The target is a response regulatory domain-containing protein from Limisphaerales.

Target sequence: MAYELEFFSLTDKPALVAVSTLEWQARVLGVLDSMGYKIHVAQNHQDFINRFTQFMYQIVVIEELFDCTKPEENQALQFVQNLPMNMRRHAVIILLSDRFTTMSPMHAFAQSVHAVIASSEFNMLEPLFQRVINDNNLFLAPFRQASEQVAQSRSE

Starting minibinder sequence: MSERERAAELRAGAAEMAARLSMGGVTLLQAARAFGYPITREEFRRMSVDEREELFVDIYERHGDILARQDPEEDPEDFFRRYRR

Predicted starting complex, target first:
């Protein structure tokens, strides 16, 4: 398993899944596989942290009760929540929990993640994942374009 | 416009701002403490989902003009250092 973490190709779409509820994990894995992701499954909080810091995952799916019985015990979620932006901006982070309203921007913001999805919406995981990815890409495009214009102005 | 319609518009604007700030790496607790809300990390962890929502709606209502200047490419701590009151 460790050598797989070191061998992503340029065309791979890396995904990291931190889900301990087996029914939920199976649905997430099936959806991510259908979307063409190369999936790594974290076994526990420390394994999640090791994998996340070693590779540039495009999408990260975390269950609120991953490897714990209380949300405040989820060290994987806490790690991402406390990480400086430059260390996590590369990944879309999605939190799975029945405590939240699916796709609520305020719930996601309060949790320092890109999106929250409740299990009642798991029949729609693929379009929801794609929406989060698309929204994140559209959000960053104007800032990337503005940076390029400033660079051009300074060179001229 | 009725008071209910104004409250709904405020909450819609707050939700749009939350999506922007989230992508810029701003956290709700960080913003609250930067604007002088006396909330500890432990108190924040105990807040319900509804309480966190109302907290952000209040921050947005009072400081939305400042929040709108946040650049997602800038470190949030550097941003808040310039606008802290």
């Amino acid at each position: 398993m460790a050598y797989e973490l070191e061998f992503f190709s340029l065309t791979d779409k890396p995904a990291l899944v931190a889900v301990s509820t087996l029914e939920w994990q199976a649905r997430v894995l099936g959806v991510l596989d259908s979307m063409g992701y190369k999936i790594h499954v974290a076994q526990n909080h420390q394994d999640f942290i090791n994998r996340f810091t070693q590779f540039m995952y495009q999408i990260v799916v975390i269950e609120e009760l991953f490897d714990c019985t209380k949300p405040e015990e989820n060290q994987a979620l806490q790690f991402v929540q406390n990480l400086p932006m430059n260390m996590r901006r590369h990944a879309v982070i999605i939190l799975l929990s029945d405590r939240f309203t699916t796709m609520s921007p305020m719930h996601a913001f309060a949790q320092s993640v890109h999106a929250v999805i409740a299990s009642s919406e798991f029949n729609m995981l693929e379009p929801l994942f794609q929406r989060v990815i698309n929204d994140n890409n559209l959000f960053l495009a104007p800032f990337r374009q503005a940076s390029e214009q400033v660079a051009q102005s300074r060179s001229e | 416009m009725s008071e209910r319609e104004r409250a709904a518009e405020l909450r819609a604007g707050a939700a749009e701002m939350a999506a922007r700030l989230s992508m810029g790496g701003v956290t709700l607790l960080q913003a609250a403490r930067a604007f002088g809300y006396p909330i500890t990390r432990e108190e924040f962890r105990r807040m319900s989902v509804d309480e966190r929502e109302e907290l952000f709606v209040d921050i947005y209502e009072r400081h939305g003009d400042i929040l709108a200047r946040q650049d997602p490419e800038e470190d949030p701590e550097d941003f808040f250092r310039r606008y802290r009151r």

All structures and binding outcomes described here were computed, not measured.

## Round 1

Mutating binder R to K at position 52, in helix 4, gave a better predicted binder, which became the parent. Both side chains packed against target A110, but only arginine hydrogen-bonded to its backbone. These contacts did not explain the gain.

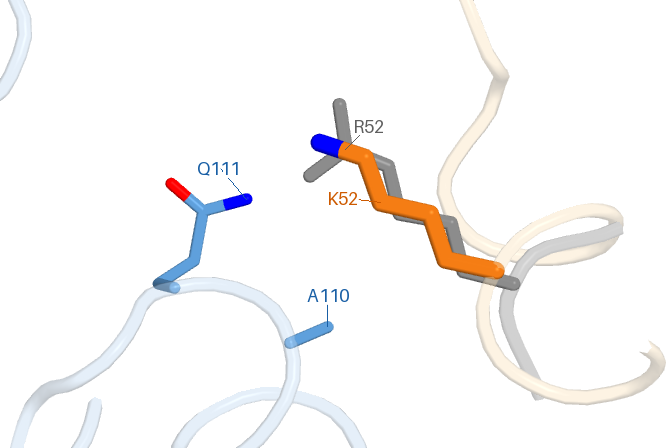
R to K at position 52 near target A110 and Q111, with the old side chain gray, the new one orange and target residues blue. These views use one predicted model apiece and draw its polar contacts as dashes; the discussion ignores those that don't recur across predictions.

## Round 2

K to R at position 52, combined with E to H at position 53, ranked far worse. Arginine hydrogen-bonded to target A110 and Q111, while histidine kept glutamate's contact with target M106 but lost its packing and hydrogen bond with H107. Given round 1, restoring arginine probably contributed, although histidine's share was unresolved.

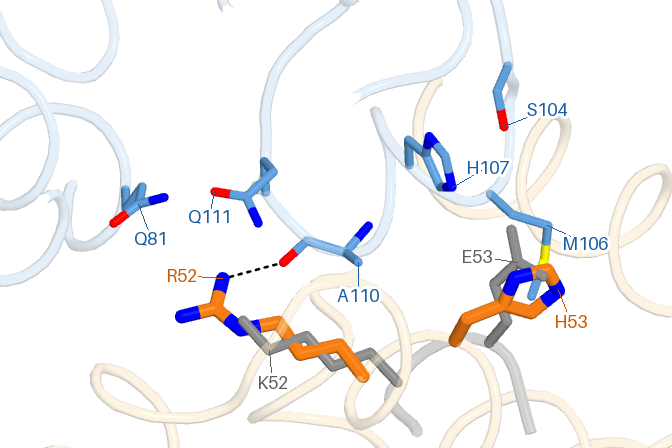
K to R at position 52 and E to H at position 53, with target M106, H107, A110 and Q111.

## Round 3

The calculation strongly disfavored A to K at position 18, in helix 1. Alanine had rested against target M106 and F109, whereas the lysine variant could not be placed reliably. A long, charged side chain probably fitted poorly against this hydrophobic patch.

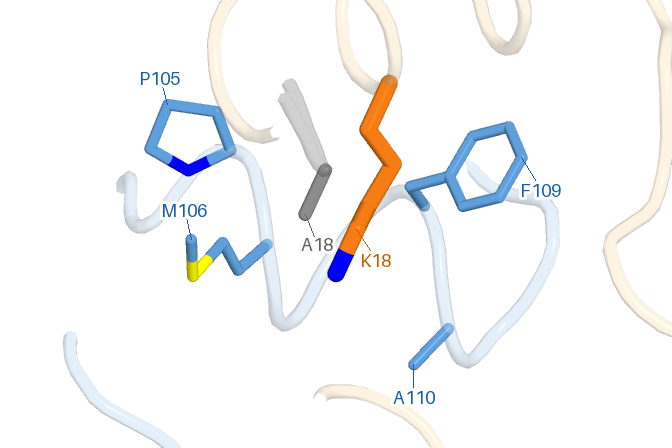
A to K at position 18, with target M106 and F109.

## Round 4

A to L at position 15, also in helix 1, produced a much poorer predicted binder. Alanine had only grazed target P105 and M106, and leucine packed against M106. Binder A19 gained contact with target P105 while binder R20 left target F139, suggesting that the added bulk shifted the helix.

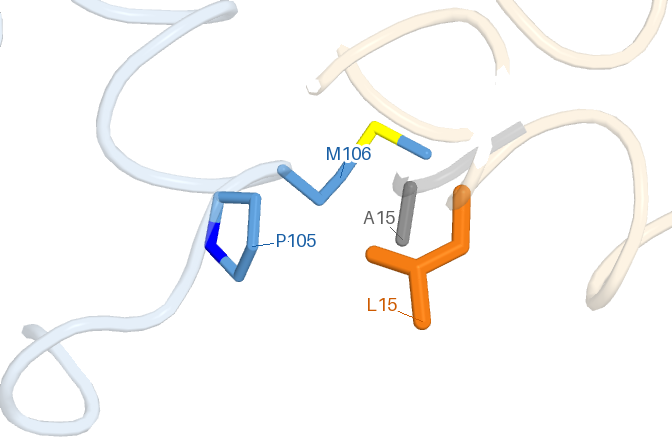
A to L at position 15, with target P105 and M106.

## Round 5

Together, M to R at position 23 and E to I at position 53 left the ranking about level, and the parent was retained. At the end of helix 1, arginine kept methionine's contacts with target D135 and F139 but not N136. Isoleucine touched target M106 without glutamate's hydrogen bond to H107. That bond thus appeared dispensable, unless the arginine offset its loss.

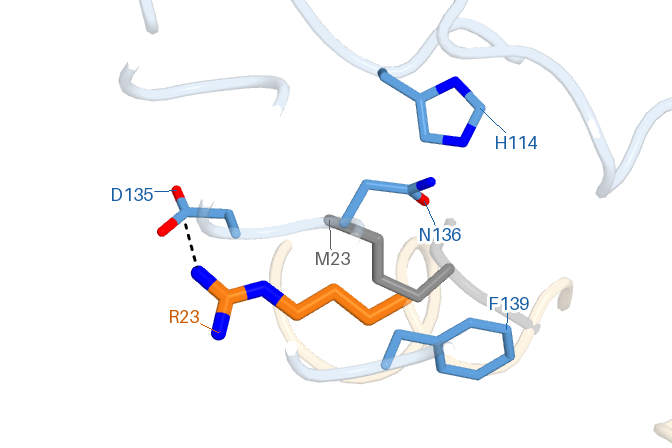
M to R at position 23, with target D135, N136 and F139.

## Round 6

E to F at loop position 73 was favored by the calculation and carried forward. Glutamate had formed a salt bridge with target R89 and packed against F143; phenylalanine kept only the F143 contact. Pairing two aromatic rings plausibly outweighed an exposed salt bridge.

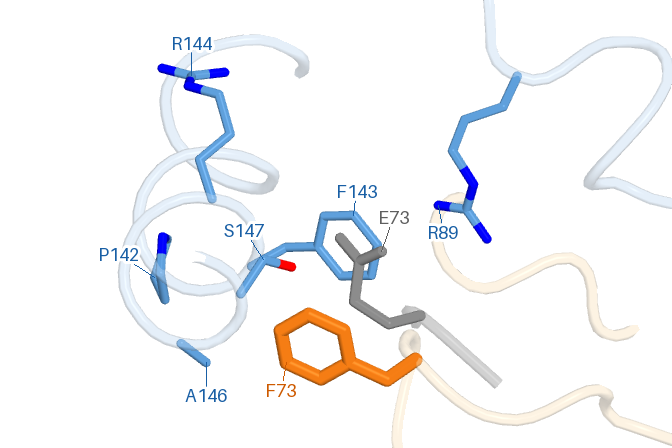
E to F at position 73, with target R89 and F143.

## Round 7

F to K at position 73 ranked worse than the new parent. Lysine lost the contact with target F143 and merely brushed S147, and binder S22 no longer packed against target F109. This was consistent with a preference for a hydrophobic partner beside F143.

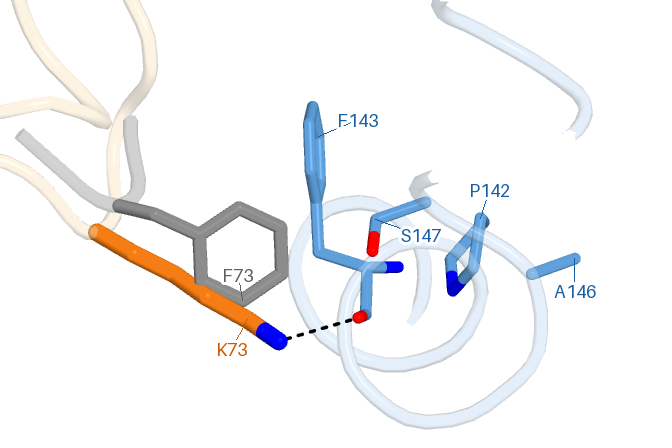
F to K at position 73, with target F143 and S147.

## Round 8

The calculation was largely indifferent to M to A at position 23, so methionine stayed. Alanine gave up the contact with target N136 but still reached F139, suggesting that the long side chain added little.

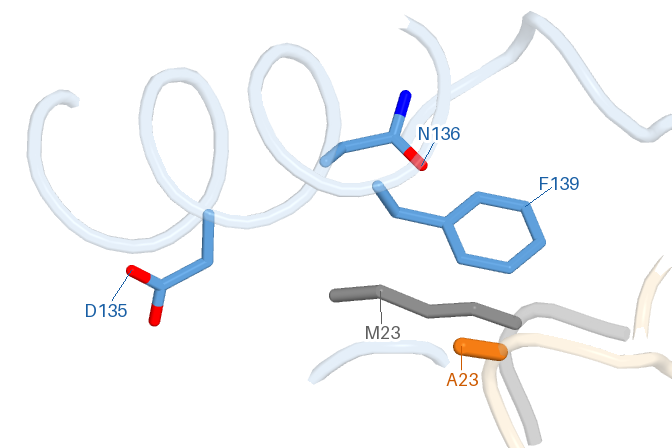
M to A at position 23, with target N136 and F139.

## Round 9

Pairing M to R at position 23 with G to M at position 25 yielded a better predicted binder and the next parent. Arginine stayed against target F139, lost N136 and made a backbone hydrogen bond to R89. In the adjoining loop, glycine had scarcely reached target M85, whereas methionine packed against M85, R88 and R89. Burying this surface may have helped, but neither mutation was tested alone.

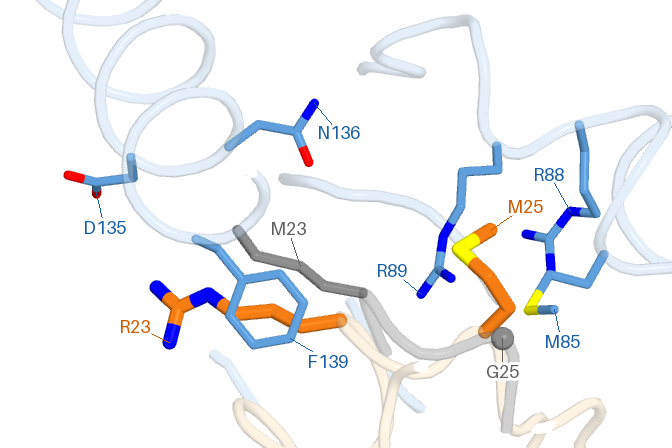
M to R at position 23 and G to M at position 25, with target M85, R88, R89 and F139.

## Round 10

R to E at position 41, in helix 3, ranked about the same and was not kept. Arginine's hydrogen bond to target N82 gave way to a marginal contact, and binder R45 stopped packing against target E72. Tolerance of a charge reversal suggested that these contacts mattered little.

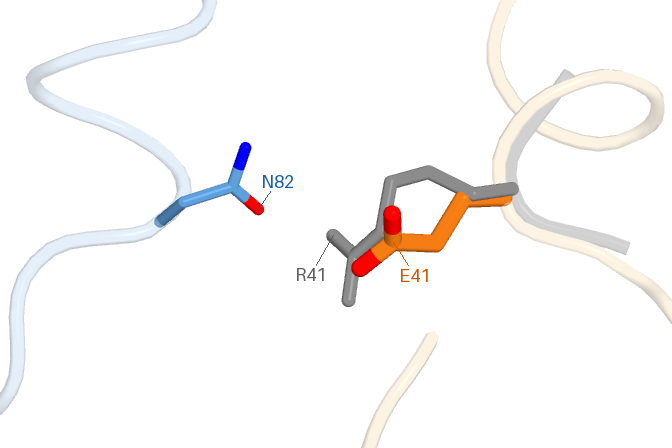
R to E at position 41, with target N82.

## Round 11

G to A at position 24, at the end of helix 1, made no appreciable difference, and glycine was retained. Both residues lightly touched target M85 and R89, and alanine also grazed F139. Binder E53 lost its packing against target H107, while helix 1 gained contacts with target P105 and M106. There appeared to be room for a methyl group.

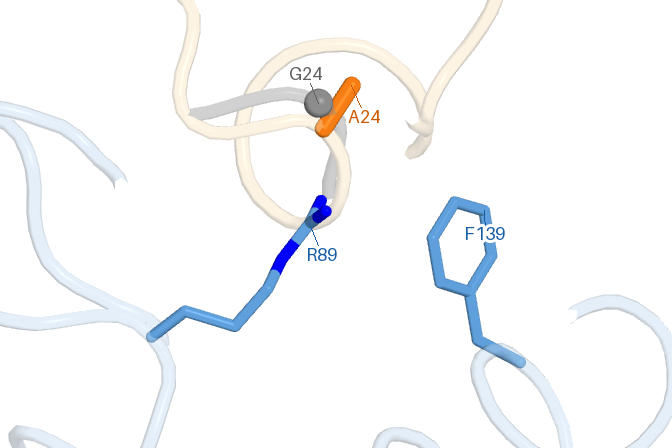
G to A at position 24, with target R89 and F139.

## Round 12

With A to F at position 18, the design ranked far worse. Alanine's fit against target M106 and F109 was replaced by a model with no dependable binding pose. Since a hydrophobic ring fared as poorly as lysine, size was the likely shared problem.

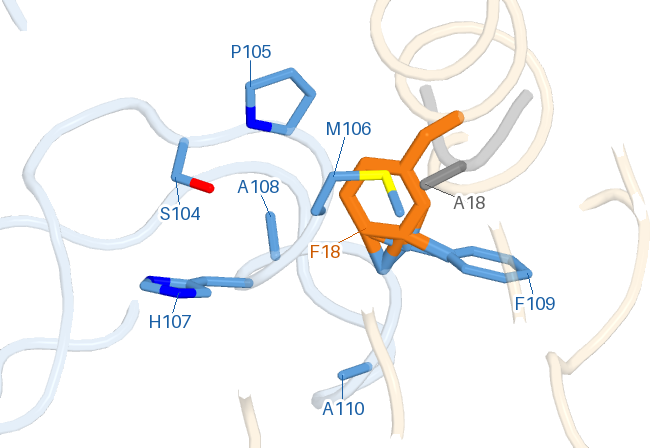
A to F at position 18, with target M106 and F109.

## Round 13

V to I at position 49, in helix 4, was neither favored nor disfavored, and the parent stood. Isoleucine kept valine's contacts with target F100 and H107 but not R99, while binder F56 gained contact with target M106. Either branched hydrophobic residue seemed to suit the site.

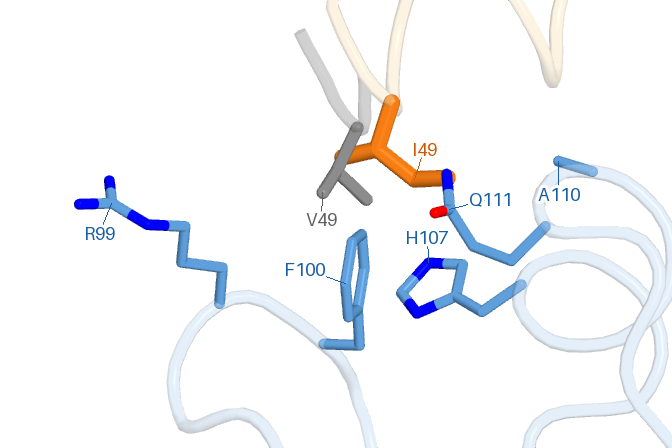
V to I at position 49, with target R99, F100 and H107.

## Round 14

A much poorer predicted binder resulted from G to Q at position 24. Unlike glycine, glutamine packed against target F139, but binder R23 lost its backbone hydrogen bond to target R89 and binder M25 its packing on the same residue. The larger side chain may have displaced its neighbors.

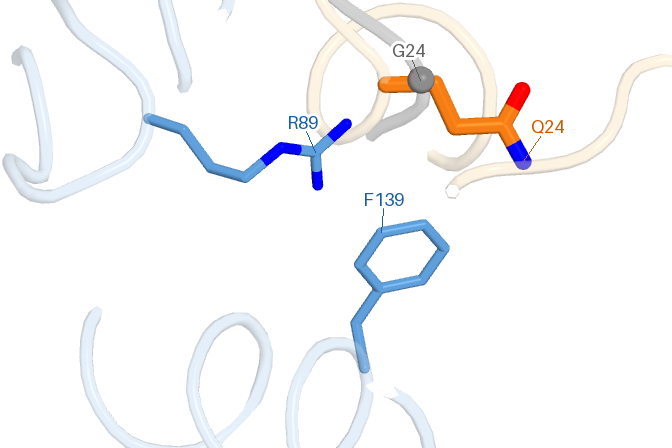
G to Q at position 24, with target R89 and F139.

## Round 15

K to F at position 52 was disfavored by the calculation. Phenylalanine packed against target A110, as lysine had. Helix 1 gained contacts, but binder R23 lost its backbone hydrogen bond to target R89, and binder M25 left target R88. The rigid ring may have altered how the binder sat.

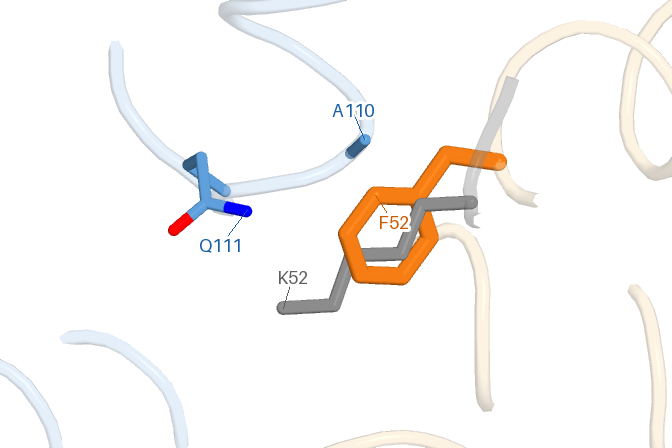
K to F at position 52, with target A110 and Q111.

## Round 16

G to D at position 24 ranked far worse. Aspartate formed a salt bridge with target R89, which glycine had only grazed, but the backbone hydrogen bond from binder R23 to that residue disappeared. Alongside the alanine and glutamine results, this suggested that the turn accommodated only very small residues.

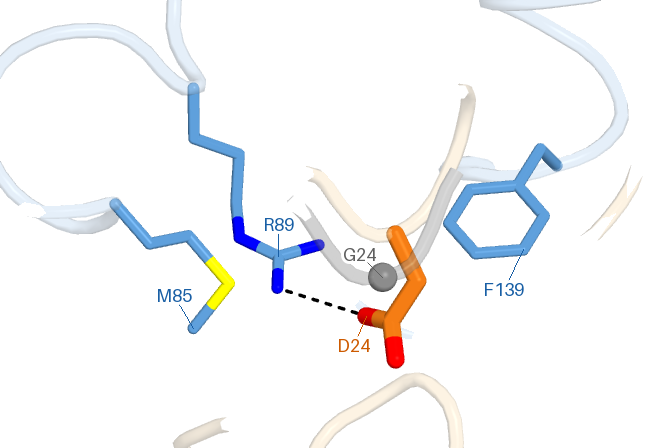
G to D at position 24, with target M85, R89 and F139.

## Final design

The best design was the parent from round 9, which ranked far better than the start and had a confidently predicted interface. It carried M to R at position 23, G to M at position 25, R to K at position 52 and E to F at position 73.

Final sequence: MSERERAAELRAGAAEMAARLSRGMVTLLQAARAFGYPITREEFRRMSVDEKEELFVDIYERHGDILARQDPFEDPEDFFRRYRR

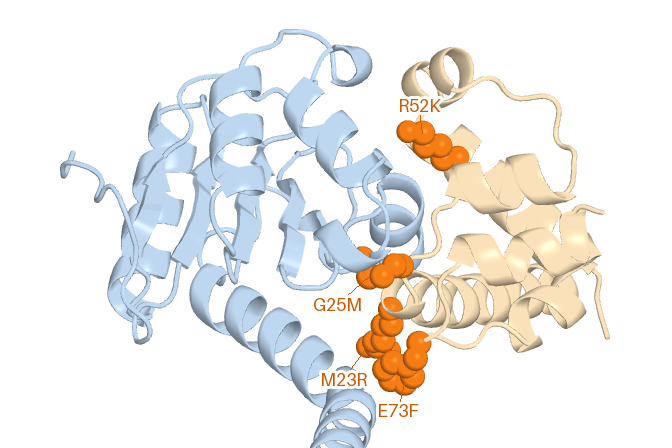
The final complex, with the target pale blue, the binder pale orange and side chains that differ from the start as orange spheres.

## What the predictions favor

The modelled interface centered on target M106, F109 and A110, covered by binder A18, L21, V26, L28, F56 and V57; of these, only A18 was mutated. Beside them, the predictions favored lysine over arginine or phenylalanine at binder position 52 and accepted valine or isoleucine at 49. Binder E53 hydrogen-bonded to target H107, but its importance was never isolated.

At a second patch, formed by target M85, R88, R89, F139 and F143, the predictions favored phenylalanine at binder position 73 and the combination of R23 and M25. Binder position 41, near target N82, tolerated either charge.

The clearest thing to avoid was bulk along helix 1: the predictions favored alanine at binder positions 15 and 18, and glycine or alanine at 24. A salt bridge to target R89 was no guide to better predicted binding, since at both positions 24 and 73 the variant without one ranked higher than the variant it was compared with.